# Editing a minibinder against a Clostridiales rubrerythrin diiron-binding domain protein

The binder covers a surface of helices and adjoining loops on a rubrerythrin diiron-binding domain-containing protein from a Clostridiales bacterium. Exposed methionine, valine and phenylalanine side chains lie there among acidic and basic ones. All structures and effects on binding come from a prediction model, and none has been measured.

Target sequence: MVDKTKLTSAQAVYVAARMEQRAVNLYERAQMVFALGEMKPVIEGLLHEERAHLDTFQRLQKMEGQVAPDDAQILDAEAENVPFTGGLMGAVREGAFDSILSLLIYAADEEERAMAFYRAQAQTAQGDTRETFLLIARQEQRHLERLQQQISQLQEDMNA

Starting binder, 81 residues: QKIELSKEDGEKFVKGVELMEKLAEKDPEFKKAFERFQEYEEGAIEKGEKAAERLKKGERKVDEDEYDILLTVLAYLKNNQ

This is the structural model for those sequences.
């Protein structure tokens, strides 16, 4: 059973791993779409960091235990990551890949949601799980700040 | 459900699929992303290739999965030309 207002540690870590998997998939798709663009190194850097976050949460899943399959389906909707309904195809339809600026704006929104989730889960988590949520939330904050700087620069260049 | 493409979008879809395949042959990182796209969107590359073949023959209708692949291909063309 899933209480969306109070996830267990295993459920919270499961959702975190799915959110990081979504972030990895986003930047892998972006690598493809923007393969010949000037921002390729930025996308590669973000992808590298999100893969490290995913790996961290996957290791934490092993410590927290498995989530029941029925609960996982509910939690996948919570993570906004539904494997068979296209995952990132929603992002494509929303125009996330229409330009590098659109991608950075979409990515900043995703990073902000992840940061908020990790901070919220840290409030009720304990031990290593709490510290992991706090650490990764700080890393997501730095990603968000970096993305916001890139967005501002691109918008200034377009207006010049 | 079926979505009817403009002639222009159909031609862009065909061109984009060909260009992405050629890039995958030459760029190992793009190839990894291309293969993960296929894995995550089960059969996306094969579906796109089959849809492109039908569009070359004059068919203009695609299903929703093929339309989502089209949107990705159009994004690629817009940002790499």
């Amino acid at each position: 059973m899933v209480d969306k207002t109070k996830l267990t540690s295993a459920q919270a870590v499961y959702v975190a791993a799915r959110m990081e998997q979504r972030a990895v998939n986003l930047y892998e798709r972006a690598q493809m779409v923007f393969a010949l663009g000037e921002m390729k190194p930025v996308i590669e850097g973000l992808l590298h960091e999100e893969r490290a976050h995913l790996d961290t949460f996957q290791r934490l899943q092993k410590m927290e235990g498995q989530v029941a399959p029925d609960d996982a389906q509910i939690l996948d909707a919570e993570a906004e990551n539904v494997p068979f309904t296209g995952g990132l195809m929603g992002a494509v339809r929303e125009g996330a890949f229409d330009s590098i600026l659109s991608l950075l704006i979409y990515a900043a929104d995703e990073e902000e949601r992840a940061m908020a989730f990790y901070r919220a889960q840290a409030q009720t988590a304990q031990g290593d799980t709490r510290e992991t949520f706090l650490l990764i939330a700080r890393q997501e904050q730095r990603h968000l700040e970096r993305l916001q700087q890139q967005i501002s620069q691109l918008q200034e260049d377009m207006n010049a | 459900q079926k979505i009817e493409l403009s002639k222009e979008d159909g031609e862009k879809f065909v061109k984009g699929v060909e260009l992405m395949e050629k890039l995958a042959e030459k760029d190992p990182e793009f190839k990894k992303a291309f293969e993960r796209f296929q894995e995550y969107e089960e059969g996306a590359i094969e579906k796109g290739e089959k849809a492109a073949e039908r569009l070359k023959k004059g068919e203009r209708k695609v299903d929703e999965d093929e339309y989502d692949i089209l949107l990705t291909v159009l994004a690629y063309l817009k940002n790499n030309q």

The binder faces this surface mainly with helices 2 and 4. Each mutant is made from the best design so far and compared with it.

## D27->E + D68->G

With D27->E + D68->G, the modelled interaction gets weaker. Originally, binder loop residue D27 forms a salt bridge with target K40, while D68 in helix 4 touches target M89 and pairs with R93. The mutant cannot be placed reliably. Glycine removes a charge and may loosen the helix, but its effect cannot be separated from that of the longer acid at 27.

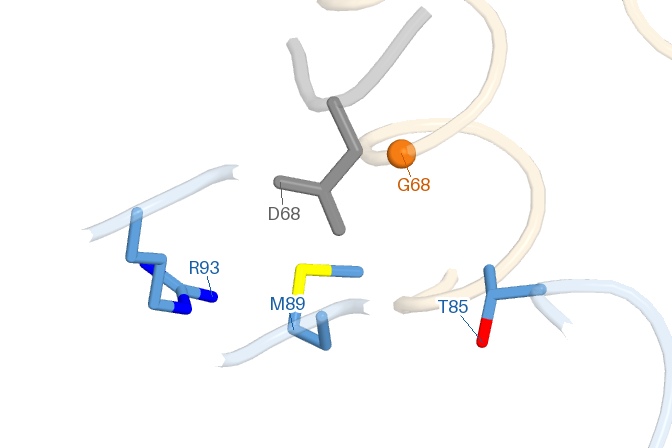
D68->G beside target T85, M89 and R93, with the old side chain gray, the new one orange and target residues blue, as in all close-ups. In every panel, a dashed line is a polar contact in that particular model; only those that persist from model to model count as bonds in the text.

## Y40->V + A75->F + N80->M

The mutant Y40->V + A75->F + N80->M is less likely to bind, by the model. Beforehand, binder Y40 rests against target N25, A75 meets V33 and F97, and N80 hydrogen-bonds to the backbone of V33 and L36. Methionine cannot make those side-chain bonds, a possible cost, though no dependable arrangement emerges to confirm it.

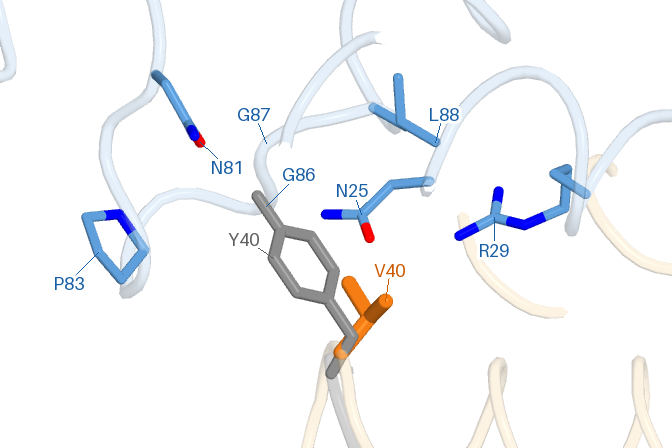
Y40->V overlaid on the earlier pose, near target N25, R29 and L88.

## A33->E

A33->E makes the modelled interaction much weaker. The small alanine in helix 2 lies against target M32, and with glutamate the binder's position becomes uncertain. In this setting, a larger, charged group may fit poorly beside the methionine.

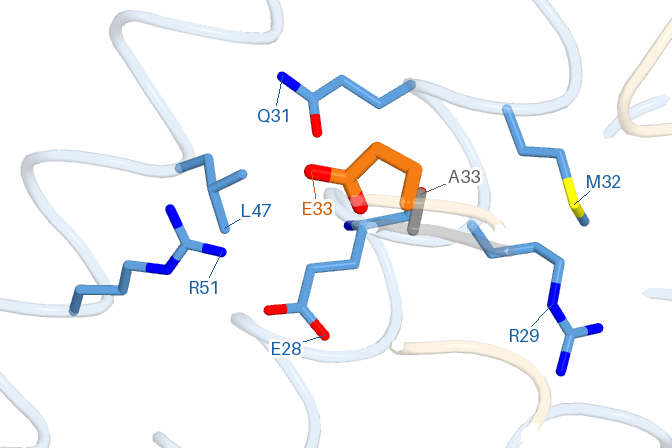
A33->E overlaid on the earlier pose, near target E28, Q31 and M32.

## I3->F

With I3->F, the modelled interaction gets much stronger. Binder I3, in the N-terminal loop, has no consistent target partner, whereas F3 lies against target R93, which binder L71 stops touching. An aromatic face suits arginine's flat, charged group and probably anchors this edge of the interface. The edit is carried forward.

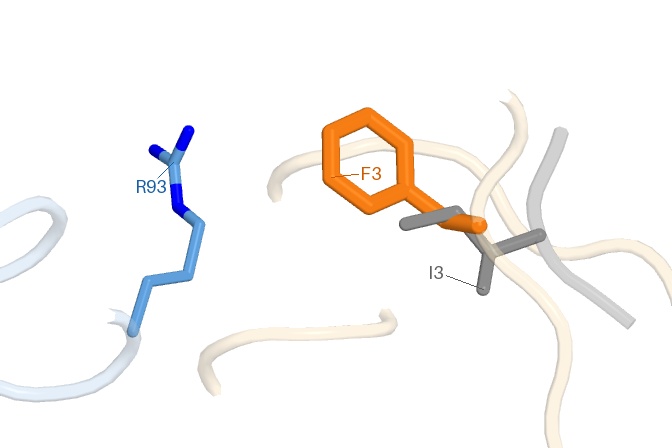
I3->F beside target R93, with the old binder overlaid on the new pose.

## A33->E with F3 present

A33->E on this new background leaves the binder far less likely to bind, by the model. Alanine's contact with target M32 again gives way to an unresolved placement, so F3 alone does not make the glutamate acceptable.

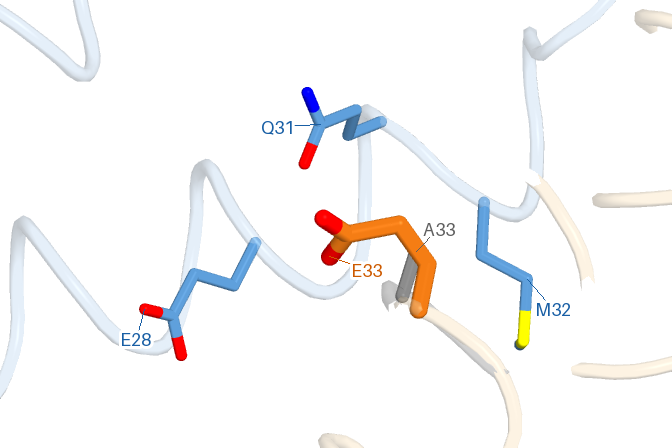
A33->E overlaid on the preceding pose, beside target E28, Q31 and M32.

## A33->E + Y40->E + Y76->F

For A33->E + Y40->E + Y76->F, the modelled interaction gets stronger, and all three edits are kept. Binder E33 retains the contact with target M32, adds Q31 and forms a salt bridge with K40. Position 40 leaves target N25 and, despite nearby E28, pairs with R29, which loses its bonds to binder E41 and T72. F76 touches target V33 as the tyrosine did, and binder N80 gains a hydrogen bond to the A35 backbone.

Since A33->E alone is unfavorable, one or both companion edits apparently let the glutamate settle where it can reach K40.

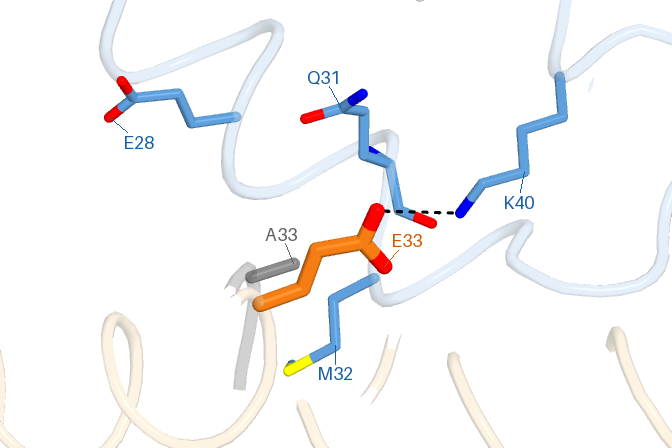
A33->E among target E28, Q31, M32 and K40.

## Y67->R + L71->A + T72->L

Y67->R + L71->A + T72->L greatly weakens the modelled interaction. In helix 4, R67 replaces a marginal contact with target R93 by a close like charge, and A71 gives up most of leucine's contact with V92. L72 meets target M32 and V92 more fully than threonine does. Repulsion and lost packing plausibly outweigh that gain.

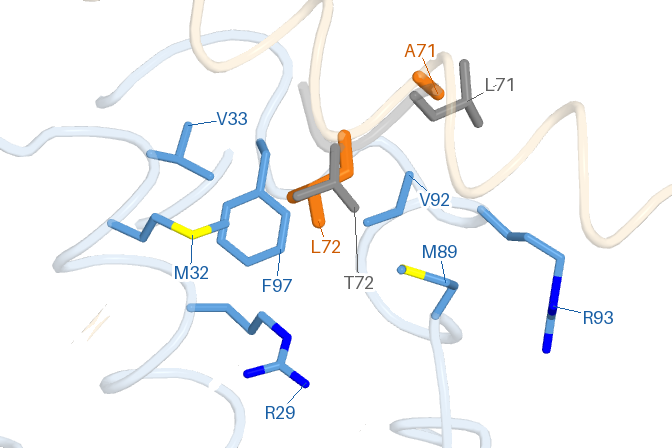
T72->L and L71->A near target R29, M32, V33 and V92.

## N79->Y

After N79->Y, the binder is much less likely to bind, by the model. Both side chains touch target F34, but the backbone hydrogen bonding moves from target F97 to D98 and S99, and binder N80 loses its bond to A35. The ring may displace the end of helix 4, although these changes do not clearly explain so large a drop.

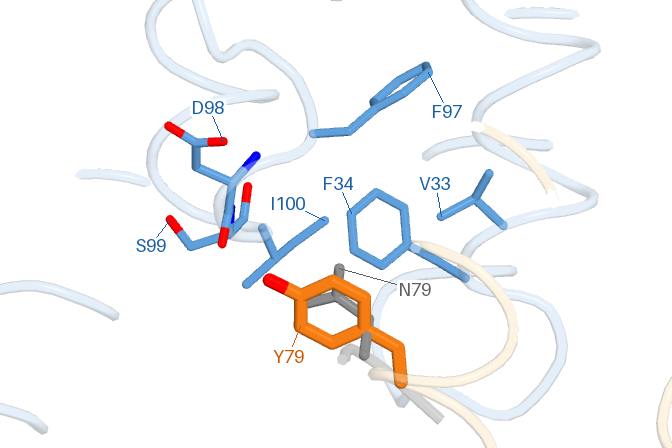
N79->Y beside target F34, F97, D98 and S99.

## E64->R

The charge reversal E64->R gives a far weaker modelled interaction. Binder E64 in helix 4 forms a salt bridge with target R93; arginine still touches R93 but should repel it. Farther away, binder E33 loses target M32 and K40, suggesting that the disturbance spreads across the interface.

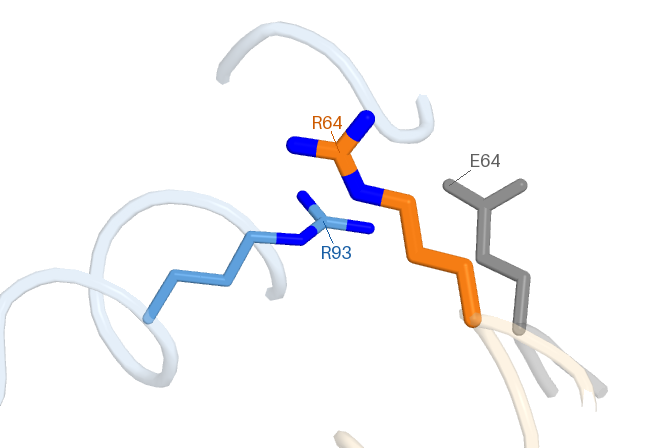
E64->R beside target R93.

## L71->M + A75->W

With L71->M + A75->W, the modelled interaction becomes stronger, and both edits are retained. Binder M71 lacks leucine's contact with target V92. W75, however, extends from alanine's contact with F97 to V92, G95 and D98, and hydrogen-bonds to D98. The broad indole appears to suit this partly nonpolar patch, though neither edit is tested alone.

Elsewhere, binder Q1 gains a hydrogen bond to target R93, E64 shifts its packing from R93 to M89, and E33 approaches the like-charged E44. Binder D68 and N79 lose their bonds to R93 and F97, respectively.

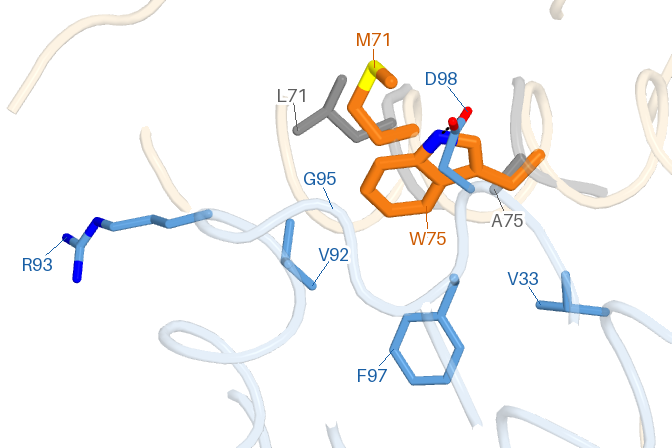
A75->W and L71->M near target V92, G95, F97 and D98.

## F37->I + N80->K

The pair F37->I + N80->K is far less likely to bind, by the model. Binder F37 normally covers target R29 and M32, while N80 bonds to the backbone of V33, A35 and L36. The mutant's placement is unreliable. Losing either the broad ring or the short amide could be responsible.

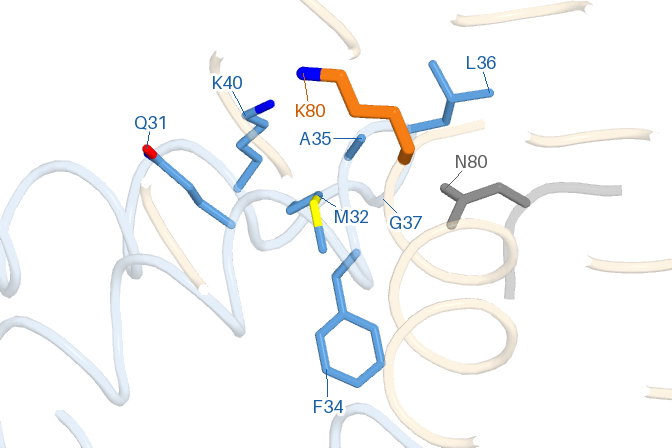
N80->K overlaid on the earlier pose, near target F34, A35 and L36.

## R36->Y + F76->Y

Under R36->Y + F76->Y, the modelled interaction weakens sharply. Binder R36 had paired with target E28, despite nearby R51, and F76 had touched V33; the new contacts are undetermined. Earlier designs accommodate Y76, making the lost salt bridge the likelier cause.

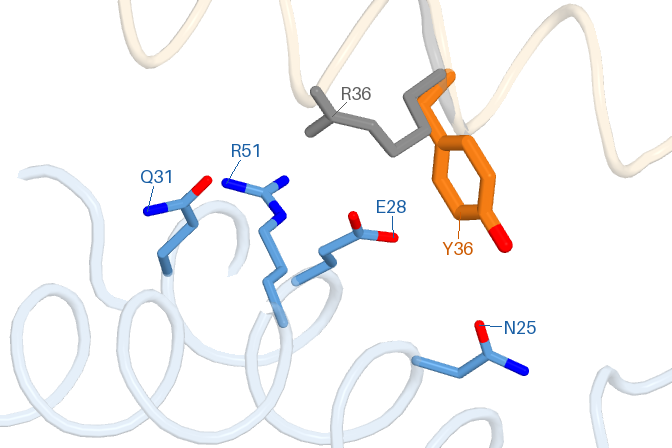
R36->Y overlaid on the earlier pose, near target N25, E28 and R51.

## E29->G

E29->G leaves the modelled interaction essentially unchanged. Binder E29 in helix 2 sits near the like-charged target E44, while glycine has no regular partner. That repulsion may be minor, or its relief may be offset by a less stable helix. E29 stays.

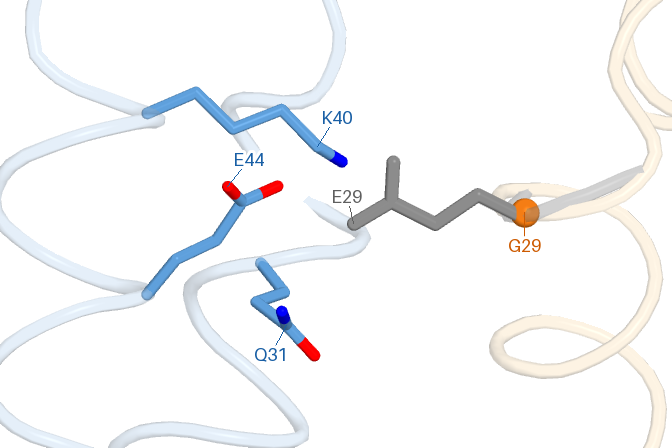
E29->G near target Q31, K40 and E44.

## Q1->R + K78->A

Q1->R + K78->A makes the binder much less likely to bind, by the model. At the N-terminus, a hydrogen bond to target R93 becomes a like-charge encounter. In helix 4, alanine removes K78's salt bridge and backbone hydrogen bond with target D98. Binder E33 and E64 also lose their salt bridges, although W75 gains target V33. Both edits plausibly worsen the charge match.

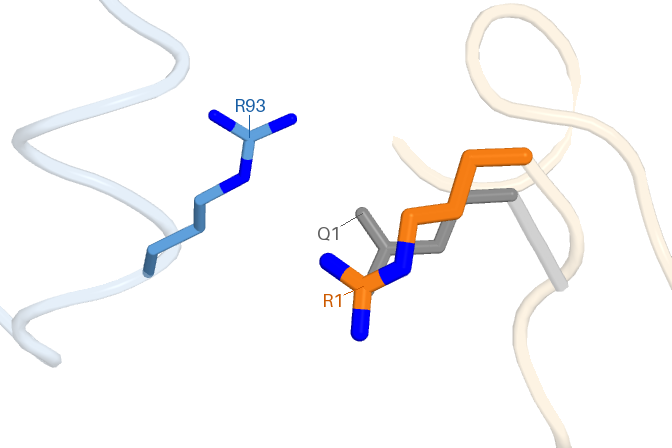
Q1->R beside target R93.

## F3->I + L23->I + E41->Y

The modelled interaction of F3->I + L23->I + E41->Y is far weaker. Before editing, binder F3 lies against target M89 and R93, L23 in helix 1 meets L36, and loop residue E41 only grazes R29. The model finds no trustworthy arrangement for the mutant. Undoing the favorable I3->F is the leading suspect, though the other edits may contribute.

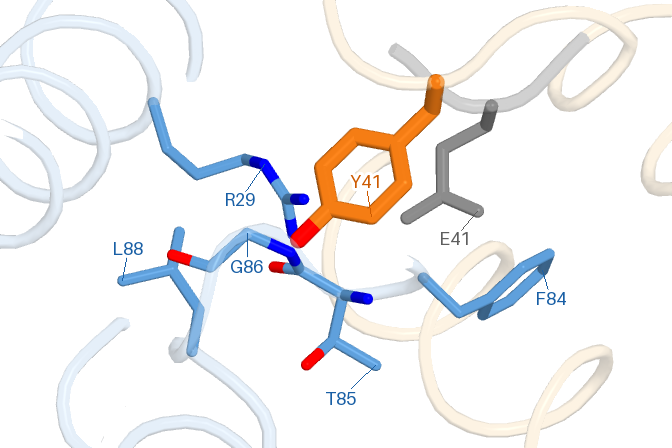
E41->Y overlaid on the earlier pose, near target R29, F84 and L88.

## F76->R + K78->R

With F76->R + K78->R, binding is much less likely, by the model. Binder F76 had rested on target V33 and K78 had bonded to D98, but the mutant's position is unclear. R78 preserves the charge, so placing R76 against nonpolar valine seems the more disruptive edit.

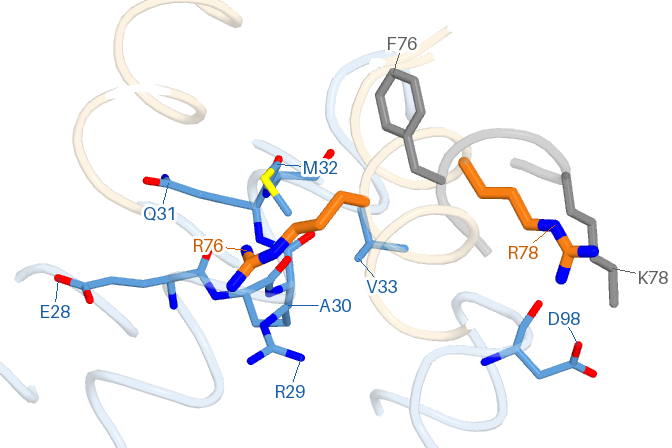
F76->R and K78->R overlaid on the earlier pose, near target M32, V33 and D98.

## L74->P + W75->F

L74->P + W75->F produces a much weaker modelled interaction, with no reliable placement. Binder L74 has no lasting target contact, but proline could distort helix 4. Phenylalanine offers less surface than W75 to target V92, G95 and F97, and cannot supply its hydrogen bond to D98. Either effect could matter.

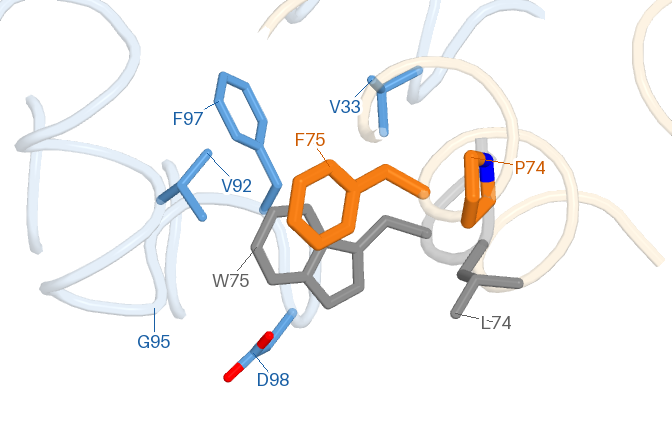
W75->F and L74->P overlaid near target V92, G95, F97 and D98.

## E29->R + F37->H

The mutant E29->R + F37->H is far less likely to bind, by the model. Binder R29 turns the repulsion with target E44 into a salt bridge, but H37 keeps only M32 of phenylalanine's partners, losing target R29. Binder M20 and E33 also leave M32. E33 trades target K40 for R51 and nears E28, while binder D27 takes up K40. Reduced packing around M32 probably outweighs the new charge pairs.

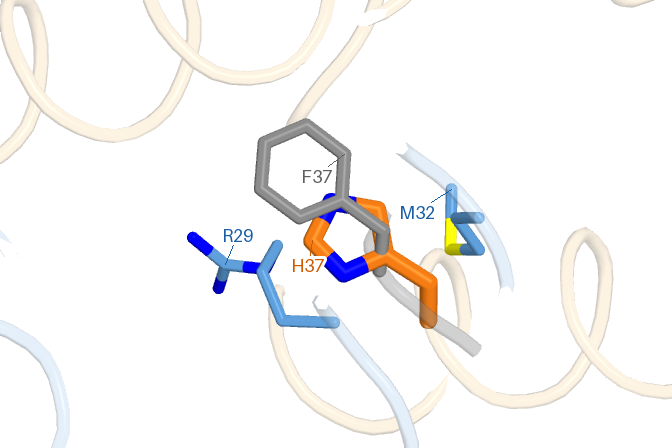
F37->H beside target R29 and M32.

## What the predictions favor on this target

The overall best design carries I3->F + A33->E + Y40->E + L71->M + A75->W + Y76->F. It has a confidently predicted interface and a much stronger modelled interaction than the start.

Final binder: QKFELSKEDGEKFVKGVELMEKLAEKDPEFKKEFERFQEEEEGAIEKGEKAAERLKKGERKVDEDEYDILMTVLWFLKNNQ

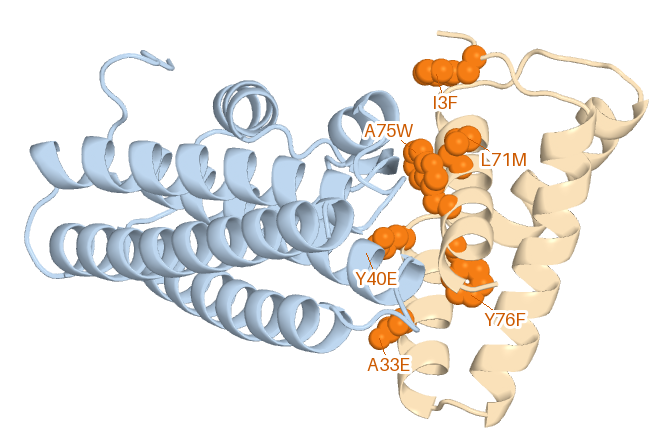
The final complex, with the target pale blue, the binder pale orange and side chains that differ from the start as orange spheres.

The clearest preferences concern target R93. The predictions favor phenylalanine at binder position 3 and an acid at 64, each supported by a single-edit mutant. Arginine at 64 is disfavored, and arginines at 1 and 67 also look unsuitable.

The remaining evidence comes mostly from combined edits. Target M32 and V33 favor nonpolar cover from binder M20, F30, F37 and F76. The patch from target V92 to D98 suits W75, with K78 supplying a positive partner for D98. Short amides at binder 79 and 80 fit the backbone of the target's loops, and R36 complements target E28. Binder E33 pairs with target K40 but is favored only alongside the edits at 40 and 76. In the final model, target R29 bonds to binder D68 and T72 rather than E40.

The predictions argue against positive charge beside R93 or V33, smaller side chains at 37, tyrosine at 79 and proline within helix 4. A new salt bridge is unlikely to help if it comes at the expense of packing around M32.